The target is a DUF3194 domain-containing protein from Methanobacterium.

Target sequence: MSKLKRLSSEDLDTISEFTSSAAENFIFKKISKKEVMDFNVDVEMDYEDELNVDVEVHIVFDELSNASNEMAQEAVDHALEELGKFLDDKYRT

Starting minibinder sequence: SRVAYFLAIYYAVVRDLEEVKRLLRAFAEEVREEGGSTYFRLRIDGLYEDVRVEERRGAVQLFIDSPNPELSRRQARALRELMRGRIEAR

The predicted pose of the binder on its target:
Amino acid sequence: MSKLKRLSSEDLDTISEFTSSAAENFIFKKISKKEVMDFNVDVEMDYEDELNVDVEVHIVFDELSNASNEMAQEAVDHALEELGKFLDDKYRT
Amino acid sequence: SRVAYFLAIYYAVVRDLEEVKRLLRAFAEEVREEGGSTYFRLRIDGLYEDVRVEERRGAVQLFIDSPNPELSRRQARALRELMRGRIEAR
Repeated sequence: MSKLKRLSSEDLDTISEFTSSAAENFIFKKISKKEVMDFNVDVEMDYEDELNVDVEVHIVFDELSNASNEMAQEAVDHALEELGKFLDDKYRT
Repeated sequence: SRVAYFLAIYYAVVRDLEEVKRLLRAFAEEVREEGGSTYFRLRIDGLYEDVRVEERRGAVQLFIDSPNPELSRRQARALRELMRGRIEAR
């Protein structure tokens, strides 16, 4: 496995936005925005000797929604898989 | 209304999965292997947390199973501090 290249502050912003978008896209491909009363994706990054990414998803569903309670976990799992591919494609040496 | 919540920690630099598992075993009251995942019930300074550990695409991923966001963030901080400086990057 090749190593990550050195990341700039701009790279970190790009990676964060990509990761957040991946989680959001996963959710709204599966359910309508009308089913969601509140939605938040929080991506925190820590880059000292290595890149650490924390991904947090909150979803508040409408009373009539049949969406699975596991959807937040599925969205995070999807975002991390996409992040891994994105890093491999753009940021490894 | 219903709430779904999940938090995961992703290490993007290659870390040795077995070294991560060895570190976590020192704090684990229970360990279970299933498929490609290892499940730990950890106790860190009196704080219990259930963590699933996997390796994907050269990165070690840790998933915290927690009932609410505030506890999950405490558990993530505890886990991150435990890991900080103890496991060398490759």

Every structure and effect described here is a computed prediction, and none comes from a binding measurement.

The first variant combines p.Arg2Asn, in the binder's opening loop, with p.Leu7Arg, in strand 1. Arg2 contacts target Phe61 and hydrogen-bonds to Ser65, Ala67 and Asn69, while Leu7 rests against target Glu56. The predicted effect is positive, and this variant becomes the parent sequence. Asn2 keeps only the backbone bond to target Phe61, but Arg7 forms salt bridges with target Asp54 and Glu56. Matching these acids with a positive charge is the likely benefit, although the two substitutions are not separated.

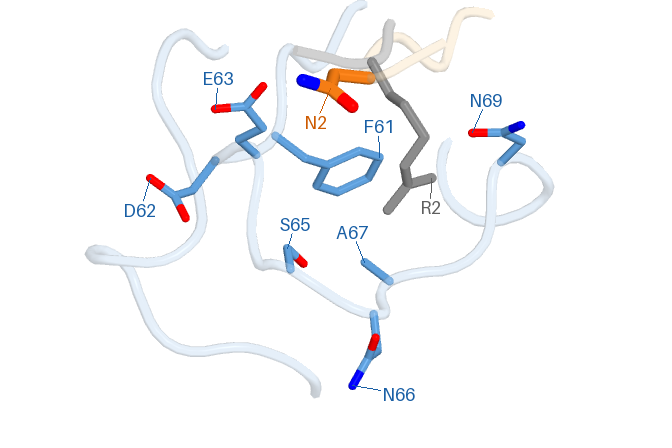
Position 2 in p.Arg2Asn, with the old side chain gray, the new one orange, and target residues including Phe61, Ser65 and Asn69 blue. Here and below, any dashes link polar atoms that lie close in one sampled model; the text follows the consensus of the predictions, so the two can differ.

Next come p.Phe63Tyr in strand 5 and p.Ala76Leu in helix 2. Phe63 lies against target Leu80, and Ala76 grazes target Asp54. The pair has a strongly negative predicted effect and is dropped. Tyr63 leaves target Leu80 and only brushes Asp77, while Leu76 presses on target Asp54. Either lost hydrophobic contact or a greasy group beside an acid could be responsible.

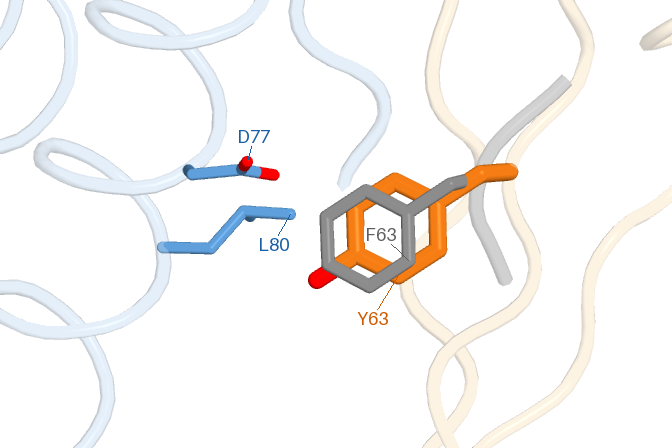
The substitution p.Phe63Tyr beside target Asp77 and Leu80.

In strand 1, p.Val3Glu replaces a valine that lightly touches target His58, Ile59, Val60 and Asn69. The predicted effect is negative, so the parent sequence stays. Glu3 hydrogen-bonds to target His58 and lies against Val60, added contacts that do not explain the result.

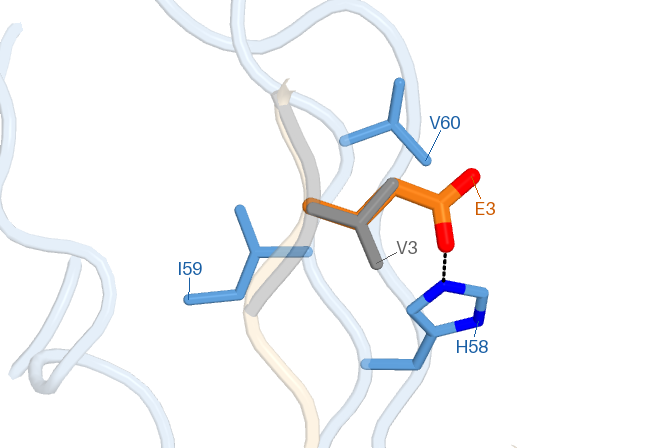
A view of p.Val3Glu with target His58, Ile59 and Val60.

The reversion p.Arg7Leu removes the bridges to target Asp54 and Glu56, and p.Ala76Lys replaces the alanine near Asp54. Together they have a negative predicted effect. Lys76 pairs with target Glu44, but Leu7 now meets target Ala72 and Gln73, and binder Val3 bonds to the backbone of target Phe61. This suggests that strand 1 slips out of its former alignment.

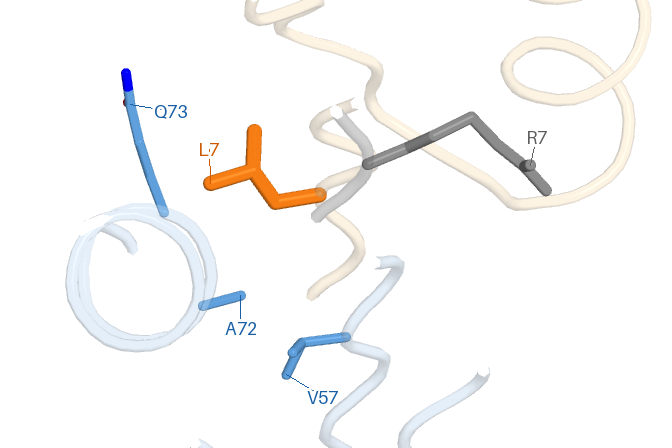
The substitution p.Arg7Leu near target Val57, Ala72 and Gln73, with the old binder superimposed on the new pose.

Another variant joins p.Ala8Asn in strand 1 to p.Val14Phe in the following loop. Ala8 shares a backbone hydrogen bond with target Val55, and Val14 skims target Met1 and Ser2. Here the predicted effect is negative. Phe14 reaches target Leu4 and Glu50, but Asn8 loses the backbone bond, perhaps because a larger side chain holds the strands apart.

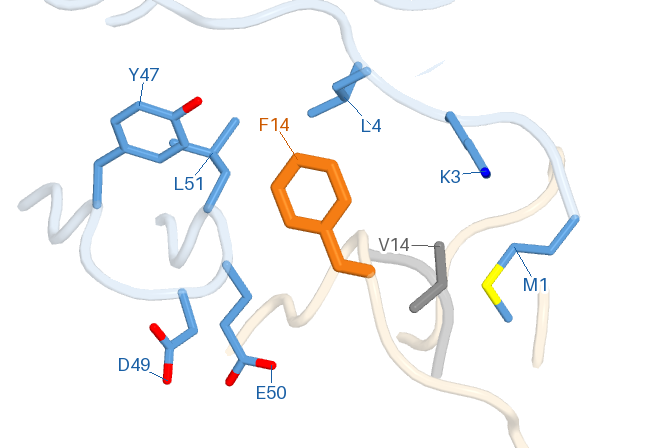
The site of p.Val14Phe, with target Met1, Leu4 and Glu50.

The loop substitution p.Val13Gly comes with p.Val60Leu in strand 5. Val13 leans on target Glu50, whereas binder Val60 has no lasting target contact. The predicted effect is strongly positive, and both enter the parent sequence. Gly13 hydrogen-bonds through its backbone to target Glu50, and binder Tyr5 gains a hydrogen bond to target Glu56. Glycine may let the loop settle, and Leu60, still off the interface, may help the binder's own fold.

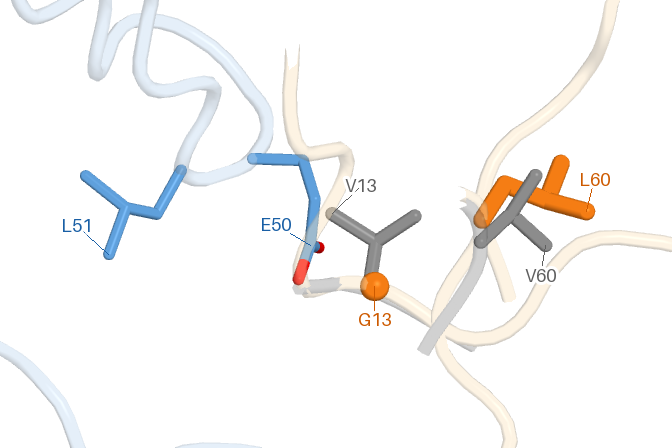
The substitutions p.Val13Gly and p.Val60Leu, shown with target Glu50 and Leu51.

Now consider p.Ala4Val in strand 1 with p.Arg80His in helix 2. Ala4 bonds to the backbone of target Ile59 and nestles among Phe61, Asn69 and Ala72, while Arg80 bridges to target Asp54. This combination is negative in its predicted effect. Val4 keeps the alanine's contacts, but His80 trades the salt bridge for a hydrogen bond to target Asp46 and contact with Asn52. The lost charge pair is a plausible cost.

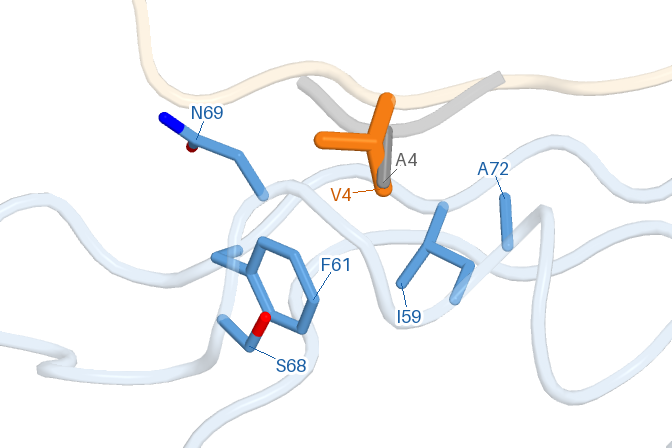
The substitution p.Ala4Val among target Ile59, Phe61, Asn69 and Ala72.

With p.Asn2Arg and p.Pro69Arg, the changes fall on the loop residue against target Phe61 and a helix 2 proline that grazes target Glu56 and His58. The predicted effect is roughly neutral, and neither is kept. Arg2 regains its hydrogen bonds to target Ser65, Ala67 and Asn69. Arg69 bridges to target Glu56 as binder Tyr5 lets go of it, so gains and losses may cancel.

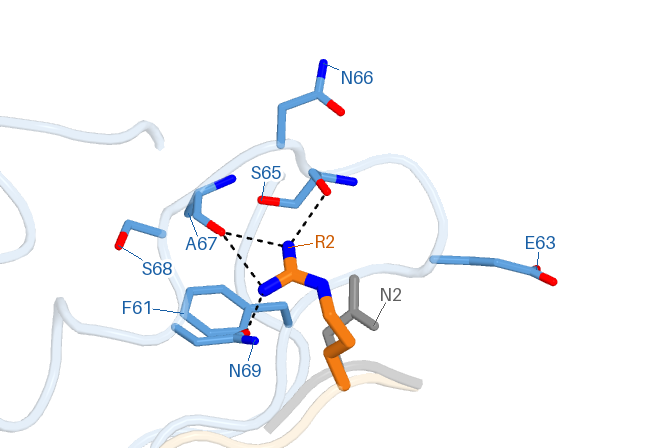
A view of p.Asn2Arg with target Phe61, Ser65, Ala67 and Asn69.

On the current parent sequence, p.Val3Glu again replaces the valine loosely touching target His58 through Val60 and Asn69. This time the predicted effect is negligible, and valine stays. Glu3 makes the same contacts with target His58 and Val60 as before, so its cost seems to depend on the surrounding sequence.

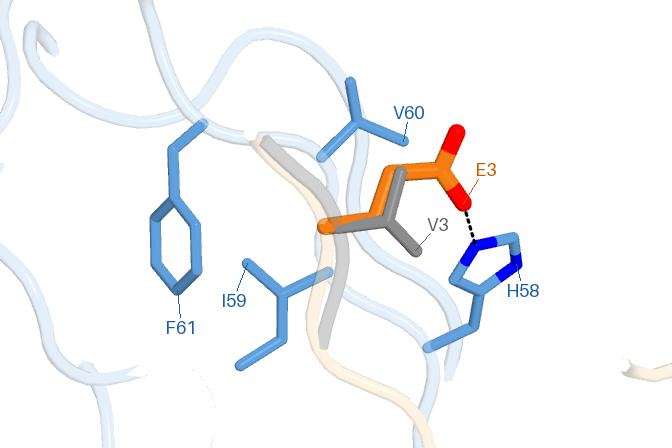
The substitution p.Val3Glu alongside target His58 through Phe61.

The next variant carries p.Ile9Tyr in strand 1 and p.Arg57His in a loop. Ile9 brushes target Val53 and Asp54, while Arg57 lies on target Gly84 and Lys85 and bridges to Asp88. A large negative effect is predicted. Tyr9 rests on target Asp54, and His57 hydrogen-bonds to target Glu81 and Asp88. Mostly uncharged, histidine may be a poor replacement for arginine beside this acidic helix.

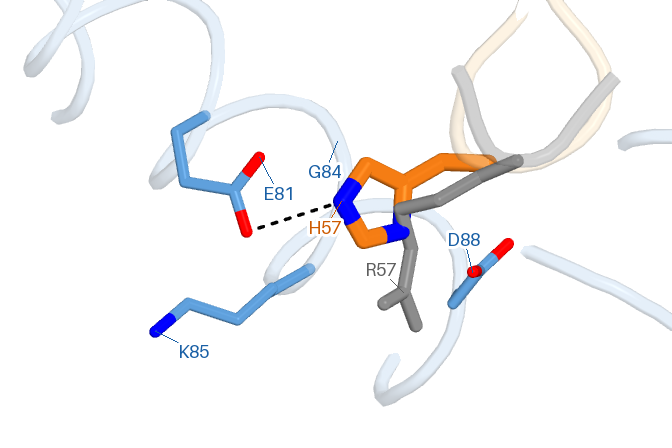
The site of p.Arg57His, with target Glu81, Gly84, Lys85 and Asp88.

In strand 5, p.Gln61Tyr changes a residue that sits against target Leu80. Its predicted effect is positive, and it joins the parent sequence. Tyr61 covers the same leucine, probably better with an aromatic ring than with a polar amide. Binder Arg56 and Phe63 also gain contacts with target Asp77, and binder Tyr10 reaches target Gly84.

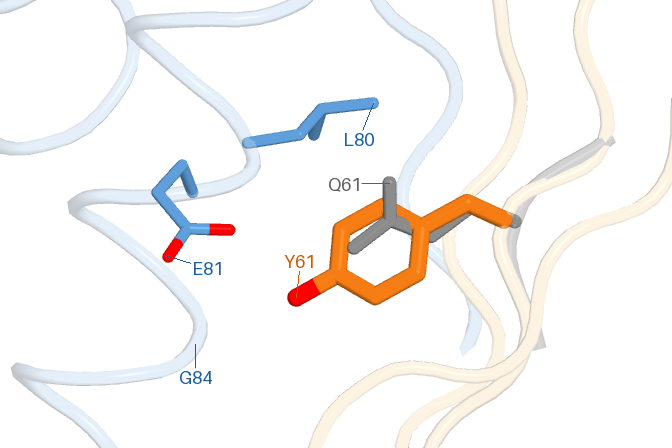
The substitution p.Gln61Tyr beside target Leu80, Glu81 and Gly84.

Then p.Val3Glu is paired with p.Asn68Asp. Val3 still skims the target strand around His58, and the loop residue Asn68 has no regular target partner. The predicted effect is about neutral, leaving the parent sequence unchanged. Glu3 again meets target His58 and Val60, while Asp68 finds no partner. Binder Arg15 loses its bridge to target Glu50, possibly offsetting any gain.

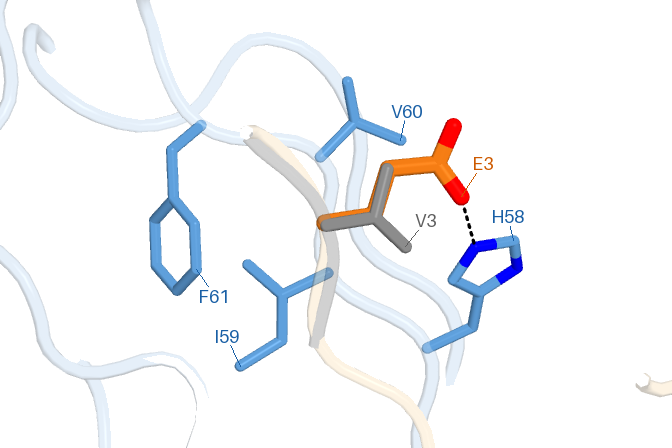
A close view of p.Val3Glu with target His58, Val60 and Phe61.

The loop substitution p.Ala12Val alters a residue that lies on target Leu51 and hydrogen-bonds through its backbone to Leu51 and Arg92. Essentially no effect is predicted, and alanine is retained. Val12 keeps target Leu51 and adds Leu4 but loses the bond to Arg92, apparently an even exchange.

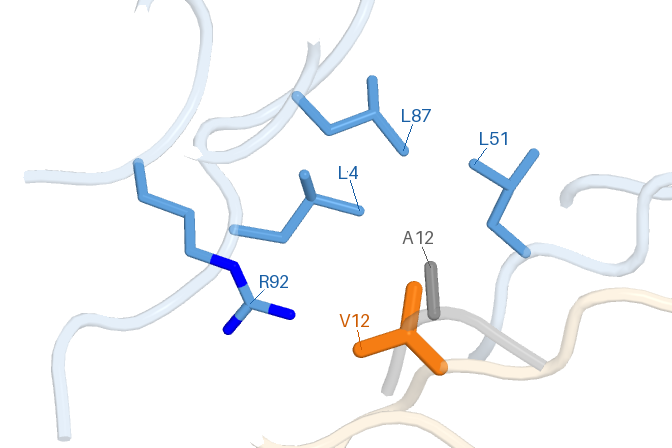
The substitution p.Ala12Val among target Leu4, Leu51, Leu87 and Arg92.

In strand 5, p.Ala59Ile enlarges a residue that only just reaches target Met1. The predicted effect is strongly negative. Ile59 takes over the contact with target Met1 from binder Val14, and binder Arg56 loses its bridge to target Asp77. The branched side chain may be too bulky to leave the neighbouring contacts in place.

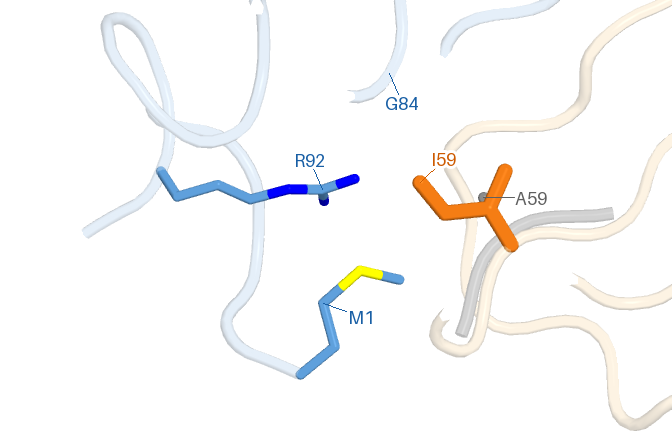
The site of p.Ala59Ile, with target Met1, Gly84 and Arg92.

Another pairing puts p.Val3Glu with p.Met83Lys in helix 2. Val3 makes its usual light contacts around target His58, and Met83 has no persistent target contact. For this variant, the predicted effect is large and negative. Glu3 behaves as before, and Lys83 scarcely reaches target Asn52. Since Glu3 was tolerated in recent variants, suspicion falls on the lysine, which may disturb the binder's own packing.

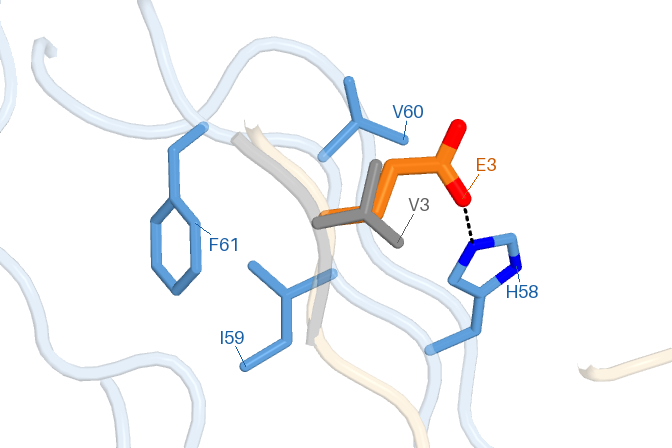
The substitution p.Val3Glu next to target His58, Ile59, Val60 and Phe61.

With p.Ala8Arg and p.Arg57Glu, the residues replaced are the alanine bonded to the backbone of target Val55 and the arginine now bridging target Glu81 and Asp88. A strongly negative effect is predicted. Arg8 loses the backbone bond, and Glu57 disengages from the target. Crowding between the strands and repulsion from the acidic helix could both contribute.

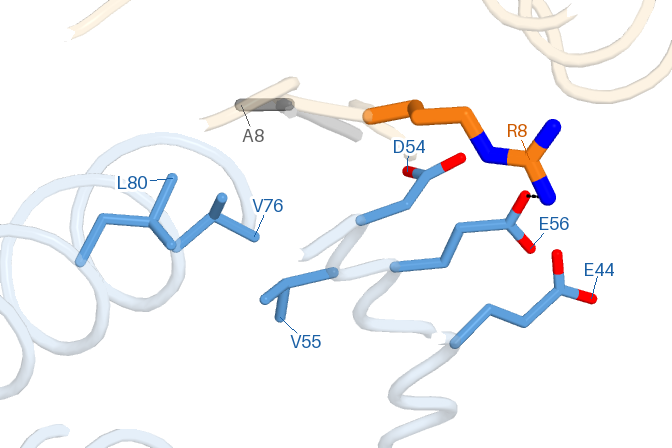
A view of p.Ala8Arg with target Asp54, Val55, Val76 and Leu80.

Two neighbours in strand 1 change in p.Phe6Val and p.Arg7Asp. Phe6 bonds to the backbone of target Val57 and lies against Ala72, Gln73 and Val76, while Arg7 bridges target Asp54 and Glu56. Their predicted effect is strongly negative. Val6 keeps the same partners with a smaller side chain, but Asp7 faces both acids with a like charge. Repulsion is a likely cause, and thinner packing may add to it.

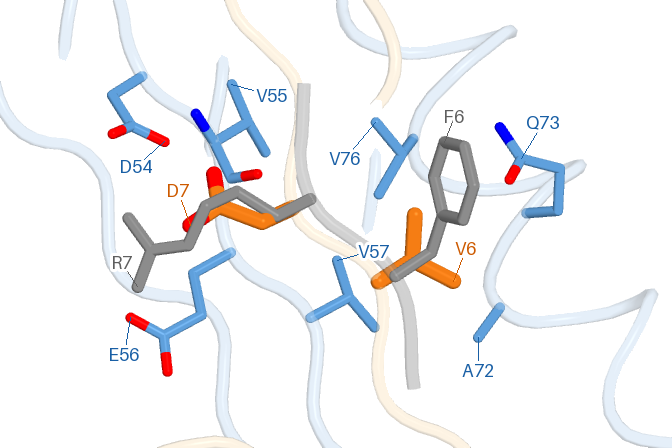
The substitutions p.Phe6Val and p.Arg7Asp with target Asp54, Glu56, Ala72 and Val76.

In strand 4, p.Arg52Gln replaces an arginine that now only grazes target Gln73. The predicted effect is close to neutral, and the substitution is not adopted. Gln52 makes no lasting target contact, suggesting that there was little to lose here.

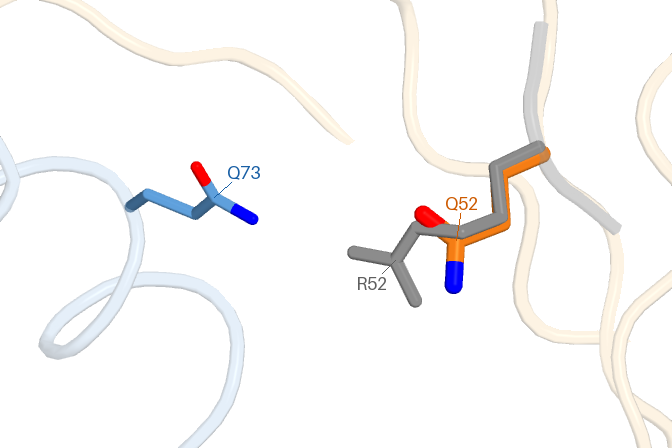
The substitution p.Arg52Gln near target Gln73.

The best design overall carries p.Arg2Asn, p.Leu7Arg, p.Val13Gly, p.Val60Leu and p.Gln61Tyr. Relative to the start, their combined predicted effect is strongly positive, and the interface is modelled with confidence.

Final sequence: SNVAYFRAIYYAGVRDLEEVKRLLRAFAEEVREEGGSTYFRLRIDGLYEDVRVEERRGALYLFIDSPNPELSRRQARALRELMRGRIEAR

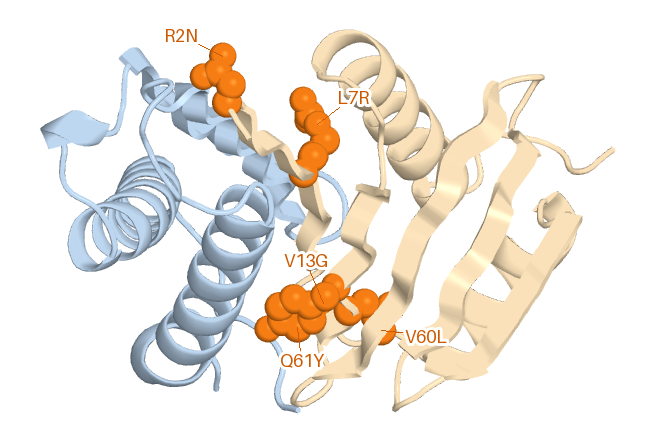
The whole final complex, with the target pale blue, the binder pale orange and side chains that differ from the start as orange spheres.

The predictions favor a binder that extends the target's sheet. Binder positions 2, 4, 6, 8, 10 and 12 pair through the backbone with target Phe61, Ile59, Val57, Val55, Val53 and Leu51, respectively. Alanine suits binder positions 4 and 8, while the aromatic Phe6, Tyr10 and Tyr61 cover the target helix around Val76, Leu80 and Leu87. Binder Gly13 and Leu60 are favored as a pair.

Around this core, the predictions favor positive charge facing the target's acids: binder Arg7 at target Asp54 and Glu56, Arg57 at target Glu81 and Asp88, and Arg80 at target Glu44 and Asp54. They disfavor variants that remove or reverse these charges, enlarge binder Ala8 or Ala59, or replace binder Phe63 or Met83, although of these only the Ala59 change was tested alone. Extra contacts at the edge of the interface, such as those of binder Glu3, bring no predicted benefit.